The target is a putative pre-16S rRNA nuclease from an Armatimonadota bacterium.

Target sequence: MRILGVDYGLKRIGLAVGETDVNMAFPRPTLAASGQAERDAAAIAELVRDEGFDLVVLGLPLLPSGEEGDQARIVRSLGDALEALGVPIRYVDERGTTRQAHSTLSEIKASKRKRLVDGEAARILVEEFLRAAQ

Starting minibinder sequence: MTAEEYYAELSPEDRAAIEFLVRNNPPSTGLGRVVRMFLEFVPDPDEAMEYMSDEQRLKLYRVVVEKAREEAARAAQ

Predicted complex (target, then binder):
């Protein structure tokens, strides 16, 4: 099964590939986010169709309390739009994923690290999904 | 060590094992897709460097070589 991990931000869409056959996740180039759920979902659905992904894994940015805030509602709008286009989705708890991405990249210069962090955050989401499915 | 140094130091046996891996794992499989991503990055790492750290690229290279060695050993039994 081929998985597309998505870390949805206002300006950028962090992306990663998961391959269940080898239990691995890799970052890939980010996309610019339009900020409109329907347009961003269409762009993601095109990748899914063109590259043969079986599932999209969306990071759900819950509040520290575990409740859904404004960011989680934005992500759910994206998820709803993806489902409307026939794209299978799963949500993964994203609390601490960005901090973990920065930690994973901590020995890299700050300017280069900022460029890499969105893809690494998406990779961590896919890695967590792969681990939970075992 | 860098991913490029790791690749440059591969033995002829490891390189042959990677070729065997490609032949026996079509792009419809996860391993087939991973090995082809590796082969794309080896001659031209600059694009991959824009979204993968040195450590992530090295990990990819090590995984491919490890899988290649495993399949070559299995085929020899």
């Amino acid at each position: 099964m081929r998985i597309l991990g998505v870390d949805y931000g206002l300006k950028r869409i962090g992306l990663a590939v998961g391959e269940t056959d080898v239990n691995m996740a890799f970052p890939r180039p980010t996309l610019a986010a339009s900020g409109q759920a329907e347009r961003d979902a269409a762009a993601i659905a095109e990748l899914v169709r063109d590259e043969g992904f079986d599932l999209v894994v969306l990071g759900l940015p819950l509040l520290p309390s575990g409740e859904e805030g404004d960011q989680a509602r934005i992500v759910r709008s994206l998820g709803d739009a993806l489902e409307a286009l026939g794209v299978p989705i799963r949500y993964v708890d994203e609390r601490g994923t960005t901090r973990q991405a920065h930690s994973t990249l901590s020995e890299i210069k700050a300017s280069k690290r900022k460029r890499l962090v969105d893809g690494e955050a998406a990779r961590i989401l896919v890695e967590e999904f792969l681990r939970a499915a075992q | 060590m860098t991913a490029e140094e790791y690749y440059a130091e591969l033995s002829p046996e490891d390189r042959a094992a990677i070729e065997f891996l490609v032949r026996n794992n079509p792009p419809s499989t996860g391993l087939g897709r991973v090995v082809r991503m590796f082969l794309e990055f080896v001659p031209d790492p600059d694009e991959a460097m824009e979204y993968m750290s040195d450590e992530q690229r090295l990990k990819l290279y090590r995984v491919v070589v490890e899988k290649a060695r495993e399949e070559a050993a299995r085929a020899a039994q």

The structures and binding effects described here, however plausible, are computed predictions rather than measurements.

The first variant is S53->T, in a binder loop where the serine grazes target L105, I108 and L116. Applied to the starting design, the mutation is predicted to be about binding-neutral, so the starting design remains the incumbent. The threonine brushes only L105. It keeps a small side chain with a hydroxyl, and the added methyl apparently brings no advantage.

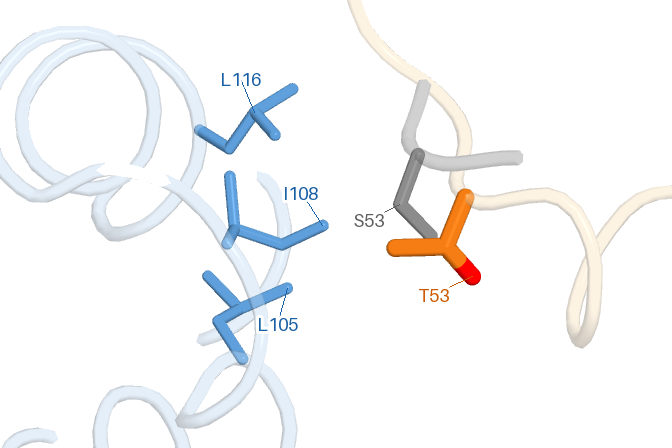
S53->T, with the old side chain in gray, the new one in orange, and target L105, I108 and L116 in blue. Here and below, any dashes link polar atoms that lie close in one sampled model; the discussion ignores those that don't recur across predictions.

Y51->N replaces a tyrosine in binder helix 4 that lies against target P27, R28 and P29. Predicted binding strength for this variant is lower than for the incumbent. The asparagine only skims target P27, P29 and L116, and among other shifts binder Q56 comes away from target P27. Aromatic rings stack well on prolines, and a short amide probably cannot cover that surface.

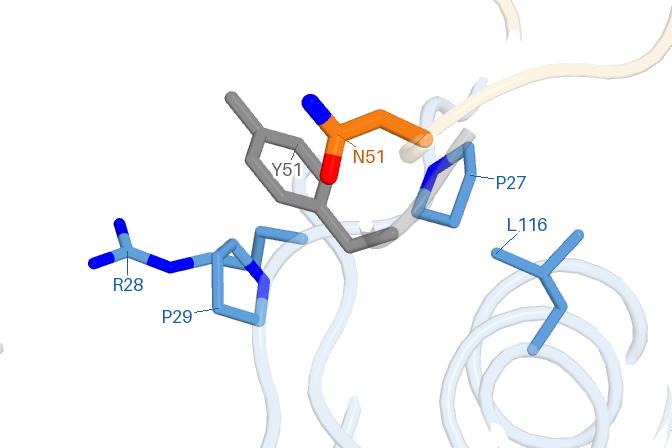
Y51->N beside target P27, R28, P29 and L116.

In binder helix 3, R33->L changes an arginine that rests against target R2 and E19, forming a salt bridge with the glutamate while sitting near the like charge of R2. The mutation is expected to render the binder less potent. Leucine still contacts R2, and binder P27 and T29 gain backbone hydrogen bonds to it. But the salt bridge goes, as do the hydrogen bond from binder G30 to target D21 and the packing of binder V34 against target E19 and F26. Those losses seem to outweigh any relief from repulsion.

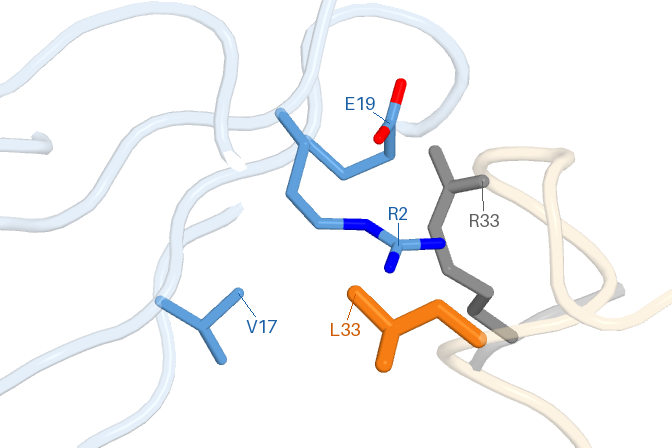
R33->L with target R2, V17 and E19.

V22->Y + Q56->V pairs two binder sites. V22, in helix 2, has no lasting contact with the target, while Q56, in helix 5, touches target P27 and hydrogen-bonds to E120. Applied to the incumbent, the pair favors binding in the prediction, and both mutations are carried forward. Y22 makes no lasting contact either, and V56 gives up the glutamine's contacts to lean on target R123. Valine may suit the aliphatic stem of that arginine, but the two mutations cannot be credited separately.

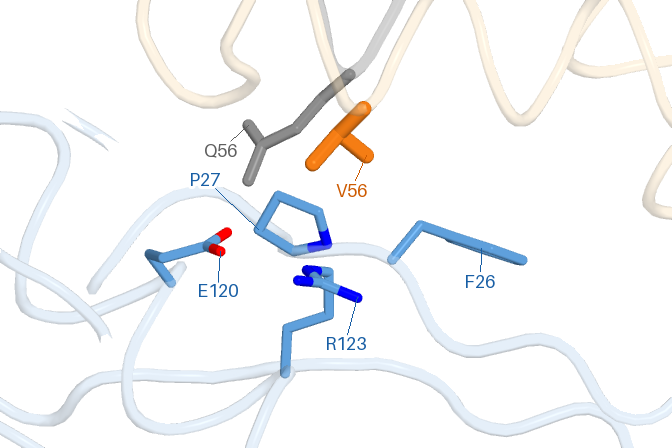
Q56->V among target F26, P27, E120 and R123.

R33->D reverses the charge of the binder arginine that lies against target R2 and pairs with E19. Computed binding strength is far lower than for the incumbent. No reliable bound arrangement emerges, so there are no new contacts to inspect. Although an acid might complement R2, it would also face E19, plausibly turning a salt bridge into a repulsion.

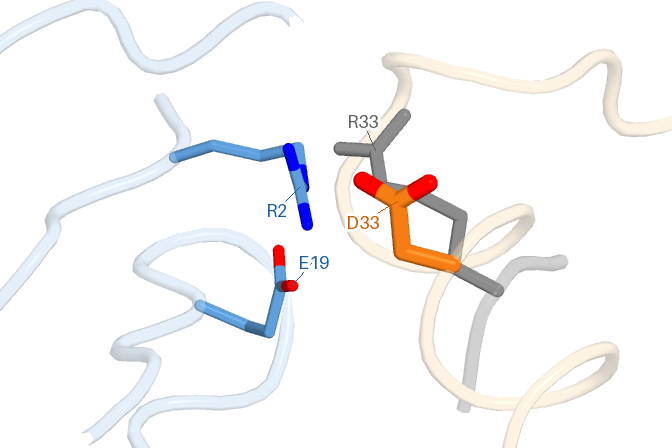
R33->D with target R2 and E19.

E47->A + L60->Y alters binder helices 4 and 5, at positions that make no consistent target contact in the current incumbent. Together the mutations are predicted to make the binder less potent. A47 remains uninvolved, while Y60 settles against target M24. That added contact does not explain the loss; the ring may be too bulky here, or the glutamate may matter within the binder.

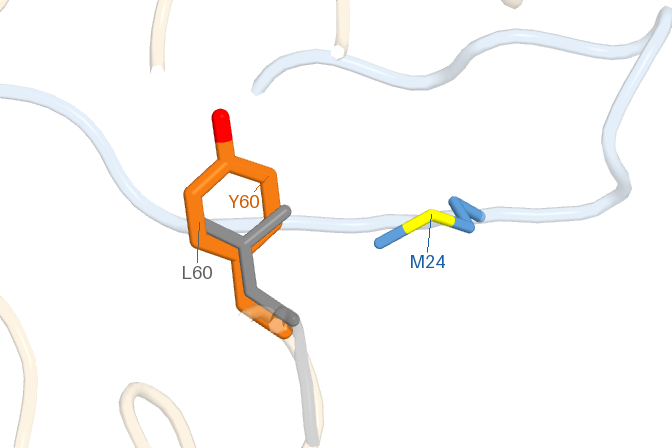
L60->Y next to target M24.

R57->L replaces an arginine in binder helix 5 that has no persistent contact with the target. In the model this mutation favors binding, and it joins V22->Y and Q56->V in the incumbent. The leucine does not engage the target either, but binder V56 now reaches target P27, and binder E50 loses its salt bridge to target R115. The benefit is presumably indirect, perhaps through the way helix 5 sits in the fold.

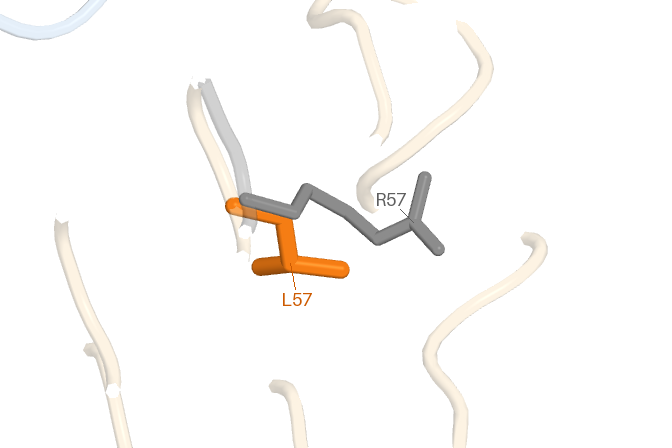
R57->L, with no target residue near enough to be drawn.

R33->K + K59->Y changes two basic residues of the binder. R33 contacts target R2 and bridges to E19, while K59, in helix 5, lies on target M24 near the positive charge of R123. Predicted binding strength falls far below that of the incumbent, and the binder can no longer be placed with confidence. Lysine may lack the reach and hydrogen-bonding geometry of arginine, but the tyrosine could equally be responsible.

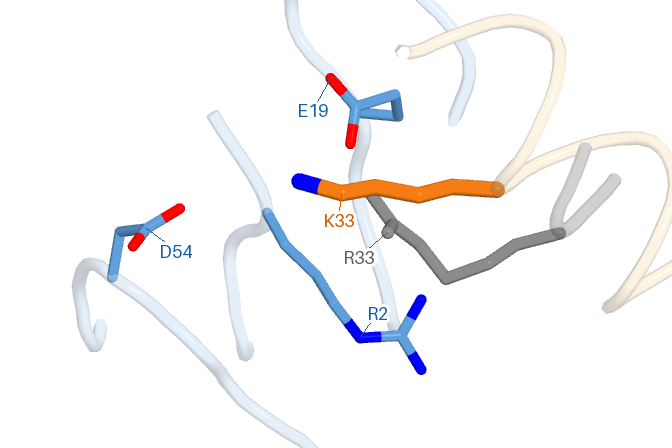
R33->K with target R2, E19 and D54.

E47->A now appears alone, removing the helix 4 glutamate that has no stable partner on the target. It leaves the binder's predicted potency about where it was, and is not kept. The alanine finds no partner either. This points to L60->Y as the cause of the earlier pair's loss, although the incumbent has since acquired R57->L.

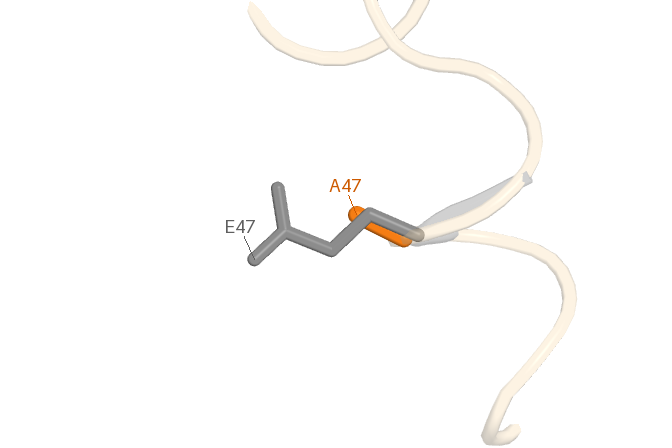
E47->A, with no target residue within drawing range.

R33->T + S53->I puts branched side chains in place of the binder arginine at target R2 and E19 and the loop serine that skims target L105, I108 and L116. Applied to the incumbent, the combination is computed to disfavor binding strongly. T33 hydrogen-bonds to R2 and I53 packs against I108, but the salt bridge is gone, binder V34 leaves target E19, and binder V56 leaves target P27. Loss of the arginine is a likely contributor, given the single mutations there, while the isoleucine's share is unknown.

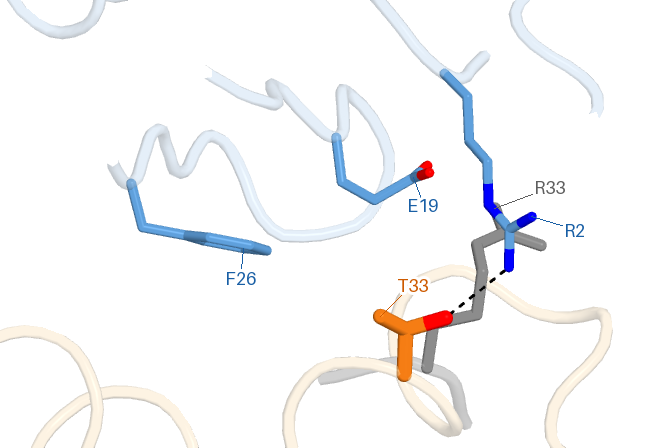
R33->T near target R2, E19 and F26.

L60->P replaces the helix 5 leucine, which in this incumbent rests on target F26. Modelled binding strength for the variant is far lower, and no dependable complex is obtained. Proline lacks the amide hydrogen needed within a helix, so it probably distorts the segment that presents binder V56, K59 and V63.

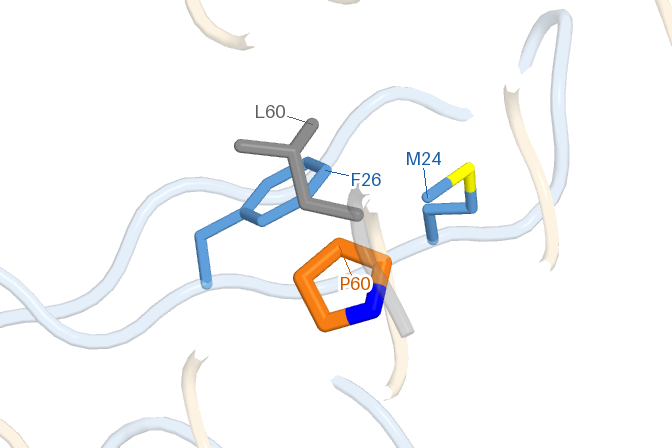
L60->P with target M24 and F26.

M49->W enlarges a residue of binder helix 4 that has only glancing contact with target K112 and L116. The mutation renders the binder less potent in the prediction. Tryptophan does pack against K112, so the contacts alone do not account for the result. Accommodating the rigid indole may cost more than contact with a flexible lysine returns.

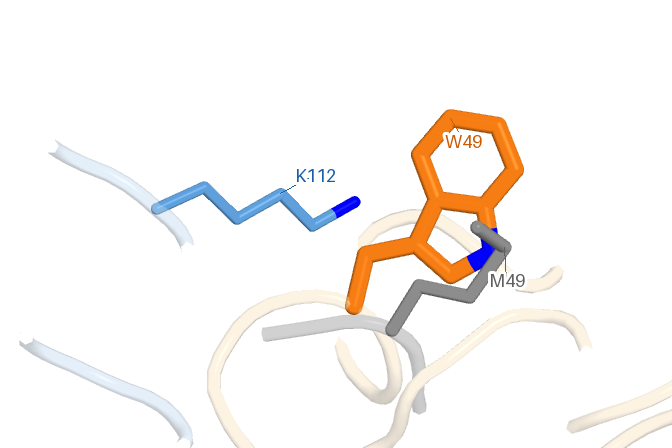
M49->W beside target K112.

S53->A removes the hydroxyl from the binder loop serine that lightly touches target L105, I108 and L116. On the incumbent, it is predicted to disfavor binding. Alanine keeps the same faint contacts, which therefore offer no explanation. Since threonine was tolerated earlier, the hydroxyl may be what matters, perhaps by organizing the turn into helix 5.

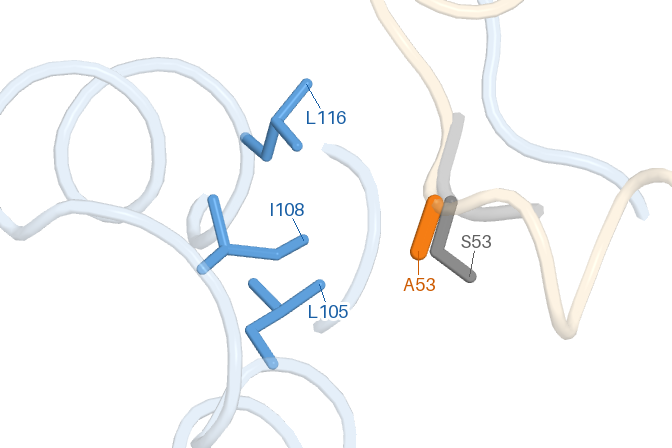
S53->A with target L105, I108 and L116.

E50->K + S53->D reverses a charge in binder helix 4, where E50 grazes target R115 and L116, and adds one at the serine near target L105, I108 and L116. Expected binding strength is far lower than for the incumbent. K50 keeps the same slight contacts, while D53 presses against L105 and I108. A lysine near R115 and a carboxylate against hydrophobic side chains could both be costly, and this variant does not separate them.

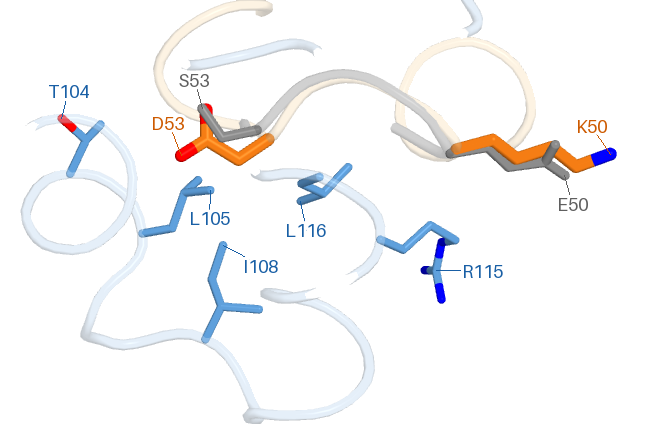
E50->K + S53->D with target T104, L105, I108, R115 and L116.

E50->Y + L60->G exchanges the binder glutamate at the fringe of target R115 and L116 for a ring, and strips away the leucine side chain lying on target F26. The pair is predicted to leave the binder less potent. Y50 packs against R115 and makes a backbone hydrogen bond to it, G60 scarcely reaches target M24, and binder F38 now contacts that methionine. Glycine both removes packing and tends to loosen a helix, which may outweigh anything the tyrosine adds, though neither mutation is tested alone.

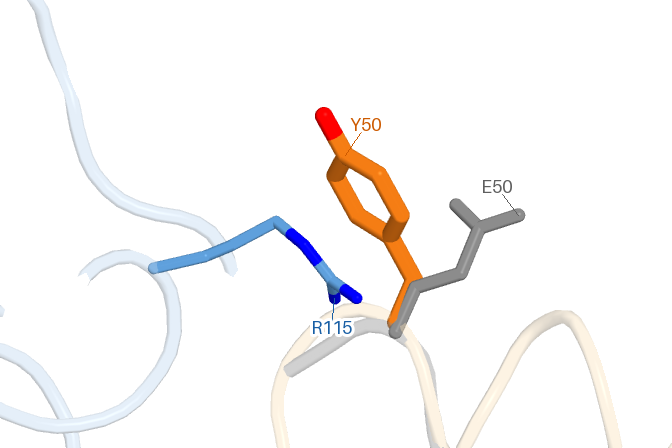
E50->Y next to target R115.

M37->Q replaces a methionine in binder helix 3 that sits against target F26. Applied to the incumbent, it is computed to favor binding, and it is kept. Glutamine preserves the F26 contact while the surrounding packing shifts: binder M52 gains F26, V56 moves from target P27 to F26, and L60 moves from F26 to target M24. Being similar in length but more polar, glutamine may suit a partly exposed position and let its nonpolar neighbors fit better around the ring.

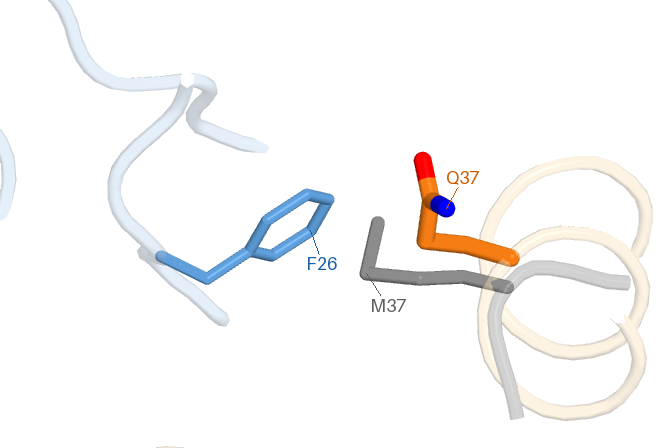
M37->Q against target F26.

The best design overall therefore carries V22->Y + M37->Q + Q56->V + R57->L. It is predicted to bind far better than the starting design, with a confidently modelled interface.

Final sequence: MTAEEYYAELSPEDRAAIEFLYRNNPPSTGLGRVVRQFLEFVPDPDEAMEYMSDEVLLKLYRVVVEKAREEAARAAQ

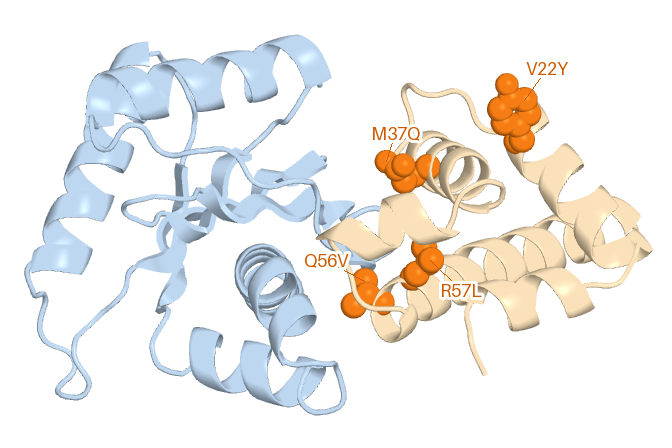
The whole final complex, with the target in pale blue, the binder in pale orange, and side chains that differ from the start as orange spheres.

For this target, the predictions favor a binder that combines a charged anchor with largely nonpolar packing along target residues 19 to 29. The anchor is binder R33, bridging to target E19 despite the nearby R2, and every variant that replaces it fares worse. Beside it, binder G30 hydrogen-bonds to target D21, while binder L31 and V34 cover target V22. An aromatic ring at binder position 51 suits target P27, R28 and P29. Binder Q37, M52 and V56 gather around target F26, with glutamine preferred to methionine at 37. Binder K59, L60 and V63 cover target M24, and K59 also forms a salt bridge with target E127.

The predictions further favor leucine at binder position 57, although it makes no direct contact, Y22 and V56 taken as a pair, and a small hydroxyl side chain at 53. They argue against shortening Y51 to asparagine, enlarging M49 to tryptophan, or putting proline at 60. Less certainly, because the evidence comes from paired mutations, they discourage tyrosine or glycine at 60 and the combination of lysine at 50 with aspartate at 53. An added contact is not enough in itself, since several variants gain one and still lose predicted affinity.